Designing a minibinder against a RelE/StbE family toxin

The target is a bacterial addiction module toxin of the RelE/StbE family: MKYNVELSDRFKREFKKLDKYTQKIIRSWIDKNLVGTENPRQYGKGLTANRSGQWRYRIGDYRLICQIEDSELIILALSVGHRR

The starting binder has 93 residues: EIDEAELSAAAKNALEAFKQFVEFAKNIYDKIPPDATLDDYENDLEALKHRFKRLEKKGKKDGFSDKNIELYKEHYKLYYKKLKARQKAKAAQ

Here is the predicted structure of the unmutated complex.
């Protein structure tokens, strides 16, 4: 039961605006911790109960918001931005 | 409505996925709290859009006709319009 990562259009636009160094950090974190994971909720924190499929990860000074779709085994990256 | 008797096995699976998607969109709409932020609501809309695009590609691959896909697109668009209207109204403020 391994999850794959998909990227939303919004995530792609926000990610493209980041510098190459930051892109490498975020991509490396996703590849290490999310791609092929059996436990997408091992890190990060769930949003409110009425959006239980959404999960927030902290990657240095950046936050990554994903939708975890358990029935499809997909982690959908929805947005990425500076925490501050 | 769609005539299920004429669907192949793969197209029947696609039909079920489209039915589940419409129910999922309804559940999102019904569960948005009155104090939700626009950013959180925008993420829900983005996820719905992405999931429908995936279903559309898979449905075409599985032989779910363009006509049938358009019928479910119209059902989804009604919920999507309701979500957008609620986002403009104070209920999603």
């Amino acid at each position: 039961m391994k999850y794959n990562v998909e990227l939303s259009d919004r995530f792609k636009r926000e990610f493209k605006k980041l510098d190459k160094y930051t892109q490498k950090i975020i991509r490396s974190w996703i590849d290490k911790n999310l791609v092929g994971t059996e436990n997408p909720r091992q890190y990060g924190k769930g949003l409110t109960a009425n959006r239980s499929g959404q999960w927030r990860y902290r990657i240095g000074d950046y936050r990554l918001i994903c939708q975890i779709e358990d029935s499809e085994l997909i982690i959908l990256a929805l947005s990425v931005g500076h925490r501050r | 409505e769609i005539d299920e008797a004429e669907l192949s096995a793969a197209a029947k699976n696609a039909l079920e996925a489209f039915k589940q998607f419409v129910e999922f969109a309804k559940n999102i709409y019904d569960k948005i709290p009155p104090d939700a932020t626009l950013d959180d609501y925008e993420n829900d809309l983005e996820a719905l859009k992405h999931r429908f695009k995936r279903l559309e590609k898979k449905g075409k691959k599985d032989g779910f006709s363009d006509k049938n896909i358009e019928l479910y697109k119209e059902h989804y668009k009604l919920y999507y319009k309701k979500l957008k209207a609620r986002q403009k109204a104070k209920a999603a403020q």

The site spans target strands carrying E6, Q54, Q67, E69, I74, L76 and L78, flanked by helical residues including D9, R10, R51 and E72. The binder initially meets it with helix 2. All structures here are models, so read every binding outcome as computed, not measured.

1. Problem: Binder L71, in helix 3, has no steady target contact. True or false: L71K strengthens binding. Solution: False; predicted binding is essentially unchanged. Lysine makes no steady contact either, which probably explains the indifference. The starting binder remains the working design.

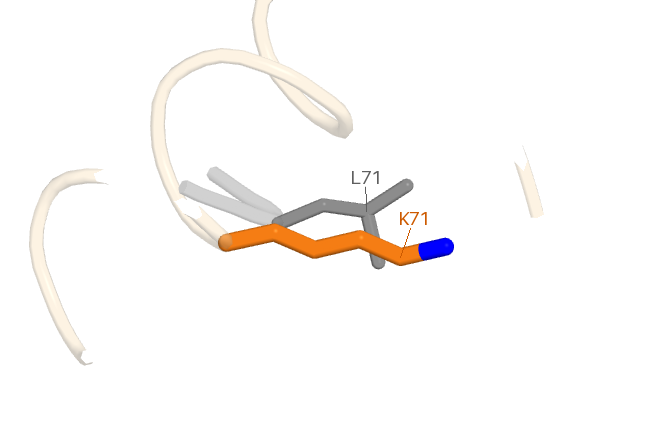
L71K, with the old binder overlaid on the new pose and no target residue nearby; close-ups show old side chains gray, new ones orange and target residues blue. These views use one predicted model apiece and draw its polar contacts as dashes; the text counts only contacts that most of the models share.

2. Problem: In binder helix 2, A47 rests against target L78, while H50 hydrogen-bonds to target E6 and touches L76. Do A47Y and H50Y together cost us anything? Solution: No cost; modelled binding holds. Y50 keeps both histidine contacts, while Y47 trades L78 for packing against target Q67 and a hydrogen bond to E69. The exchange appears even, and neither swap is kept.

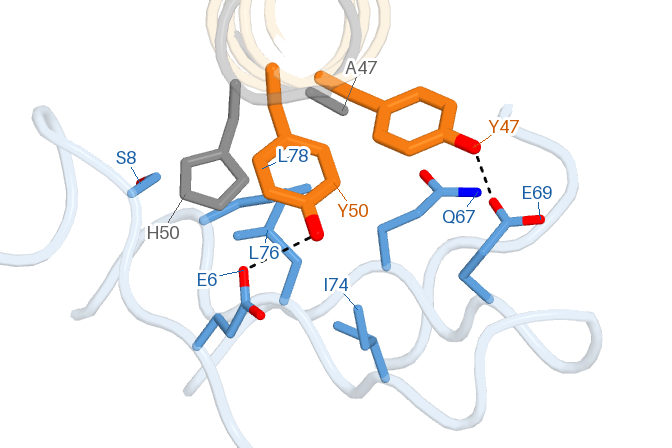
A47Y and H50Y with target E6, Q67, E69, L76 and L78.

3. Problem: Binder loop residue I32 has no lasting target contact. Evaluate I32A against the working design. Solution: The mutant is predicted to outperform it by a wide margin. Alanine only grazes target R51, but binder N27 and I28 gain hydrogen bonds to that arginine, and binder F24 meets target Q67. Removing bulk may let helix 1 settle against the target. I32A is carried forward.

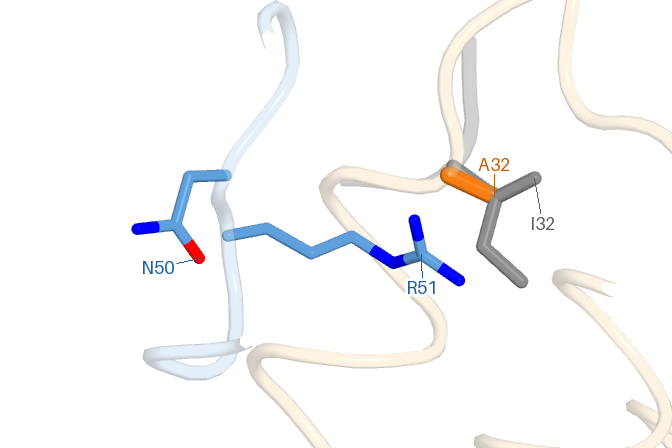
I32A beside target N50 and R51.

4. Problem: Binder F64 lies in a loop, with no steady target contact. Would skipping F64L mean missing a better binder? Solution: Yes; it is predicted to bind better, and it joins the working design. Leucine makes no steady contact either, and binder N27 and I28 lose their hydrogen bonds to target R51. The contacts do not explain this gain.

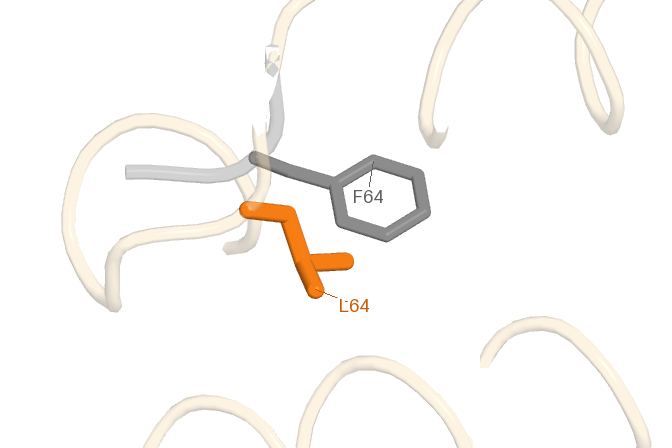
F64L, with no target residue close enough to draw.

5. Problem: Binder N43, in helix 2, hydrogen-bonds to target R10 and lies against L78. How does N43V look for binding? Solution: Poor; computed binding deteriorates sharply, so N43 stays. Valine still touches L78 but cannot accept a hydrogen bond, and binder E42 also loses contact with target R10. Packing alone seems insufficient here.

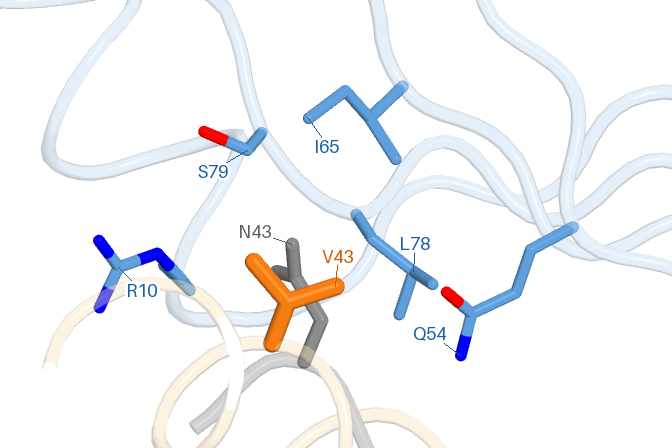
N43V with target R10, Q54, I65 and L78.

6. Problem: Binder D44, in helix 2, forms a salt bridge with target R51 and a hydrogen bond with Q54. Is D44E a neutral change? Solution: No, it is predicted to be strongly detrimental and is set aside. Glutamate retains the salt bridge but loses Q54, while contacts shift elsewhere. The extra methylene probably carries the polar tip beyond its hydrogen-bond partner.

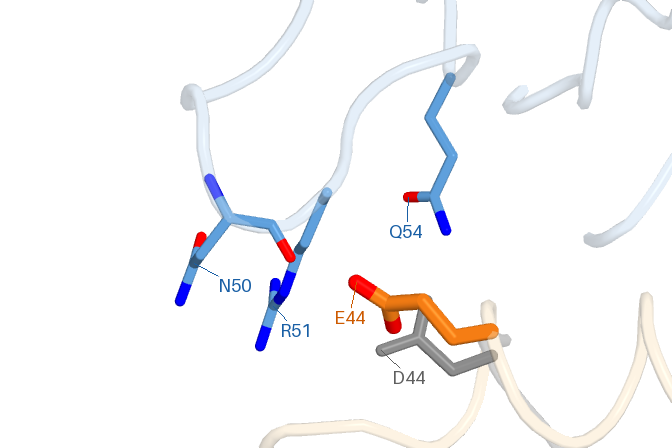
D44E with target N50, R51 and Q54.

7. Problem: Neither binder A32, in its loop, nor E56, in helix 2, steadily touches the working design's target. True or false: A32I with E56K strengthens binding. Solution: False; predicted binding gets much weaker, and both are discarded. Neither new residue makes a steady contact, but binder F24 and A47 lose target Q67. Restored bulk at 32 would fit mutant 3, although E56K may contribute.

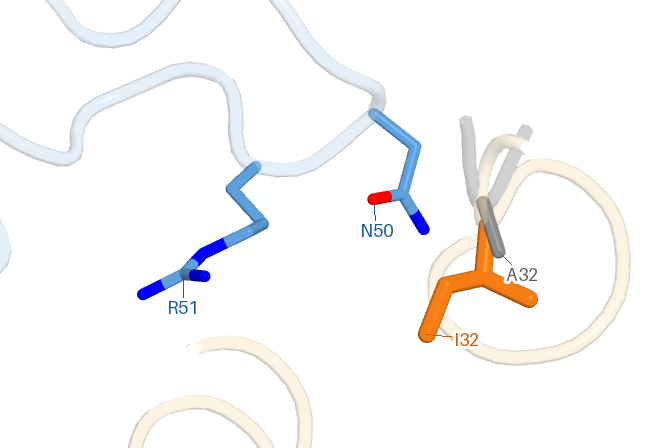
A32I beside target N50 and R51.

8. Problem: Binder R54, in helix 2, forms salt bridges with target E6 and E69 and touches E72. Does R54K cost us anything? Solution: Yes, a great deal of modelled binding is lost, so arginine stays. Lysine pairs only with E6, and binder F24 and A47 lose target Q67. Arginine's longer reach and broad guanidinium group probably let it engage both glutamates.

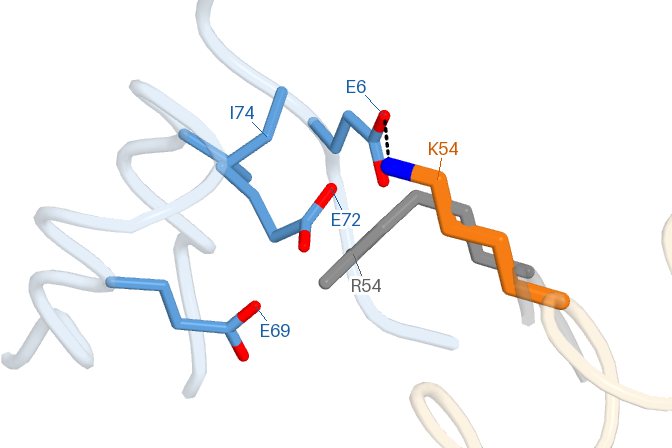
R54K with target E6, E69, E72 and I74.

9. Problem: Binder K31, in helix 1, grazes target R51, while binder R54 bridges target E6 and E69. Evaluate K31E with R54F. Solution: The pair is expected to underperform the working design badly and is rejected. E31 still only grazes R51. F54 lies against target E72 and I74 but forms no salt bridges, the likelier cause, though the swaps are not separated.

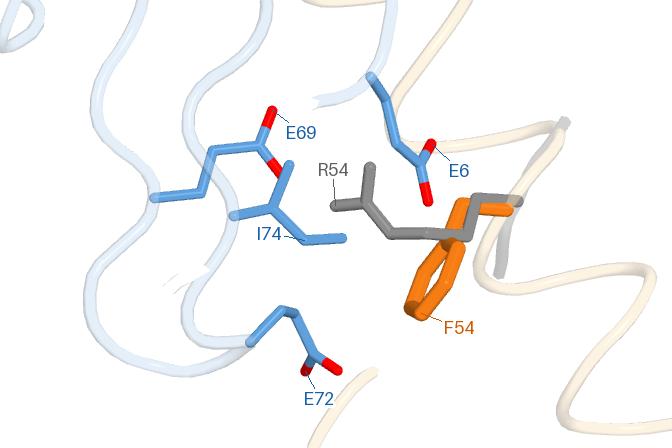
R54F with target E6, E69, E72 and I74.

10. Problem: Binder F24, in helix 1, leans on target Q67. Would passing over F24V mean missing a better binder? Solution: No; predicted binding declines steeply, and F24 remains. Valine has no steady target contact, and binder R54 loses its touch on target E72. The aromatic ring likely supplies reach and surface that valine lacks.

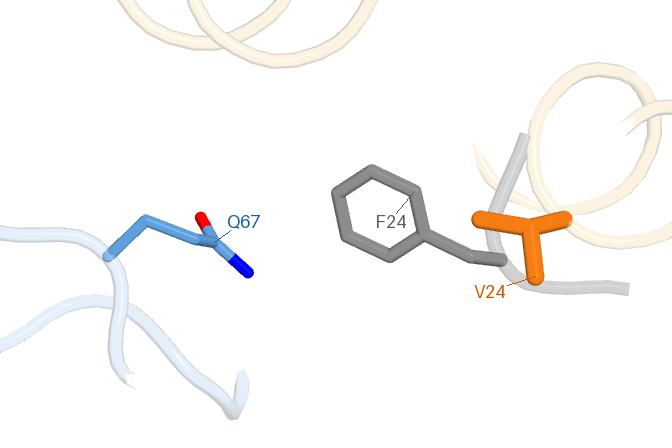
F24V beside target Q67.

11. Problem: Binder Q20, in helix 1, hydrogen-bonds to target S71. How does Q20R look? Solution: Promising; computed binding improves. Arginine forms a salt bridge with target E72, and binder I28 and D44 gain contacts with target S52. A long cationic side chain plausibly suits this acidic edge. Q20R enters the working design.

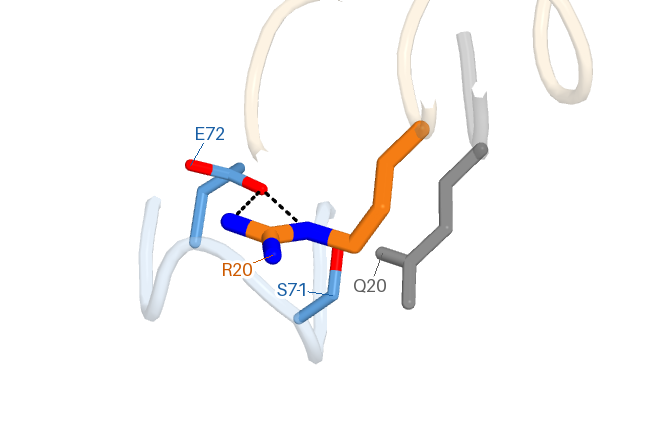
Q20R with target S71 and E72.

12. Problem: Binder E46, in helix 2, lies against target R10 and hydrogen-bonds to its backbone. Is E46D neutral? Solution: No, the model finds it very detrimental, so E46 stays. Aspartate keeps the backbone bond and adds one to target S8, but loses the R10 packing and sits near negatively charged D9. Glutamate can also approach D9, so lost length and packing seem the better explanation.

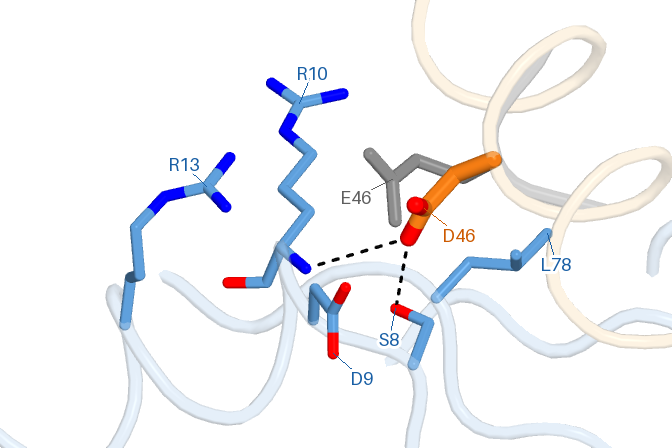
E46D with target S8, D9, R10 and L78.

13. Problem: Binder N43 still hydrogen-bonds to target R10 and touches L78. True or false: N43D strengthens binding. Solution: False; binding is predicted to be far weaker, and the swap is dropped. The mutant cannot be placed reliably, so its contacts are unknown. An acid might seem suited to R10, but charge may be unwelcome beside hydrophobic L78 and the binder's neighboring acids.

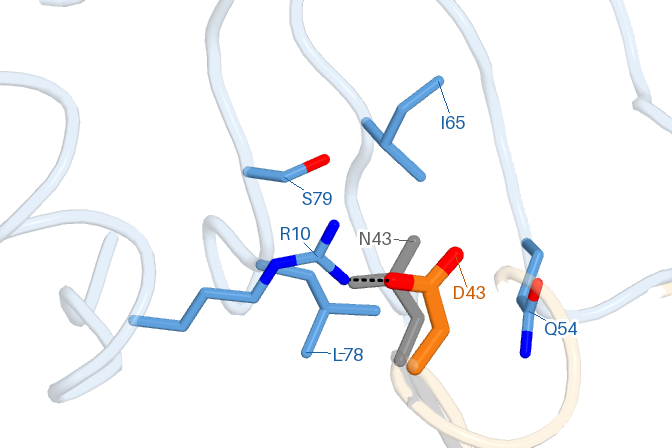
N43D with target R10, Q54, I65 and L78.

14. Problem: Binder H50 hydrogen-bonds to target E6 and touches L76; binder R54 pairs with target E6 and E69. Do H50V and R54I together cost us anything? Solution: Yes, the predicted loss is large, and neither is retained. V50 rests against target S8 and L76, and I54 against E6. Hydrophobic side chains probably leave those glutamates short of polar partners, though we cannot apportion the loss.

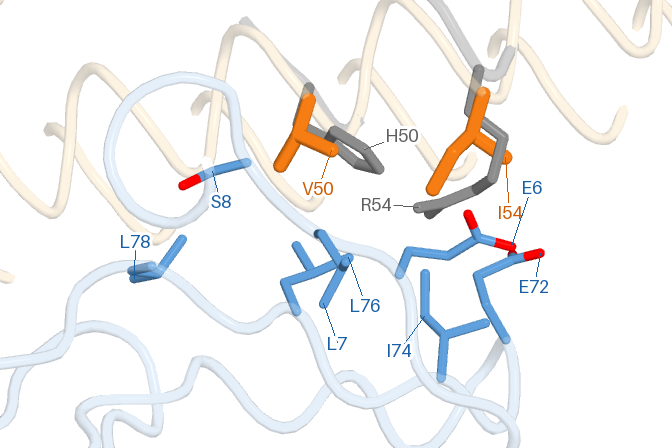
H50V and R54I with target E6, S8, I74 and L76.

15. Problem: Binder H50 and R54 share target E6, and also reach L76 and E69, respectively. Evaluate H50R with R54S. Solution: The mutant is expected to fall far below the working design, which stands. No dependable pose emerges. Arginine one turn earlier apparently cannot replace R54, although either swap could be responsible.

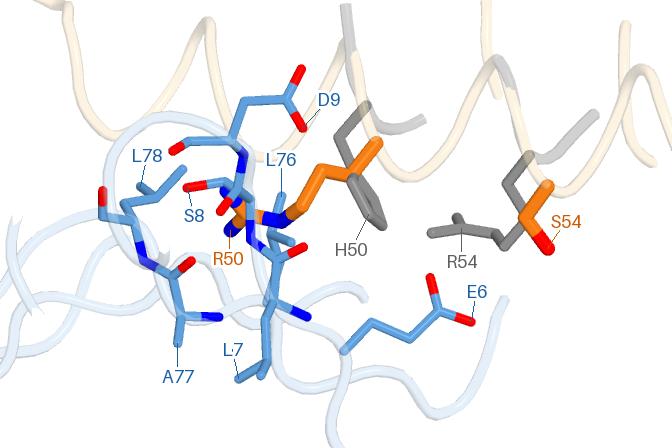
H50R and R54S overlaid on the earlier design's pose, with target E6, S8, D9 and L76.

16. Problem: Binder K31 skims target R51, and binder D44 now hydrogen-bonds to target N50, S52 and Q54. Would omitting K31N with D44S mean missing a better binder? Solution: Yes; predicted binding improves, and both are carried forward. N31 lightly touches target A49 and R51, while S44 keeps only the Q54 bond. Alongside mutant 6, this suggests that a short polar residue reaching Q54 matters more than charge, but neither swap can claim the gain alone.

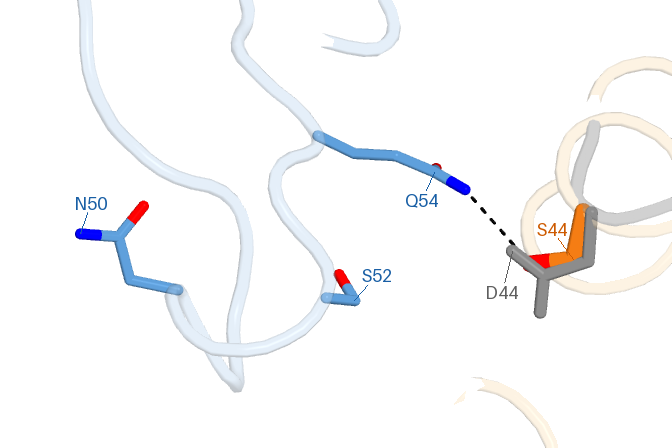
D44S with target N50, S52 and Q54.

17. Problem: In this updated working design, binder R54 bridges target E6 and E69 and touches I74. How does R54K look here? Solution: Poor; modelled binding deteriorates, so R54 remains. Lysine holds E6 but loses E69 and I74, and binder K49 loses its salt bridge to target D9. Again, positive charge alone seems insufficient.

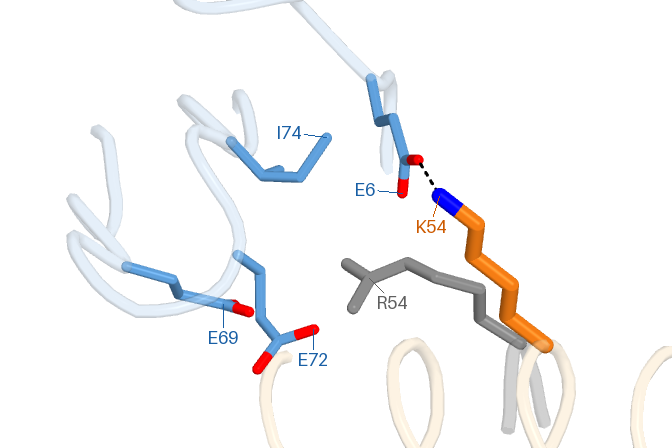
R54K with target E6, E69, E72 and I74.

The best design is mutant 16, carrying Q20R, K31N, I32A, D44S and F64L. It has a confidently modelled interface and is predicted to bind far better than the start: EIDEAELSAAAKNALEAFKRFVEFAKNIYDNAPPDATLDDYENSLEALKHRFKRLEKKGKKDGLSDKNIELYKEHYKLYYKKLKARQKAKAAQ

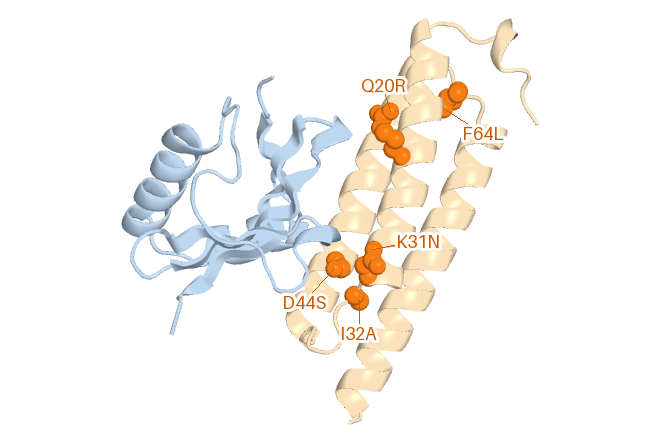
The final complex, target pale blue and binder pale orange, with side chains changed from the start as orange spheres.

What does this target want? The predictions favor arginines facing its acidic patch: binder R54 spanning target E6 and E69, binder R20 pairing with E72, and, in the final model, binder R51 engaging E69 and E72. Around target R10 and L78, they favor a neutral amide at binder 43 and the full length of glutamate at 46. Binder 50 plausibly needs a ring that can hydrogen-bond to target E6 while covering L76, and 44 a short polar side chain for target Q54. A large aromatic at binder 24 suits target Q67, as does little bulk at 32 for the approach to target R51. Leucine at binder 64 is favored for unclear reasons.

The predictions argue against replacing binder R54, even with lysine, putting valine or aspartate at 43, lengthening 44, or shortening 24 or 46. Keeping the charge is not enough when the reach changes.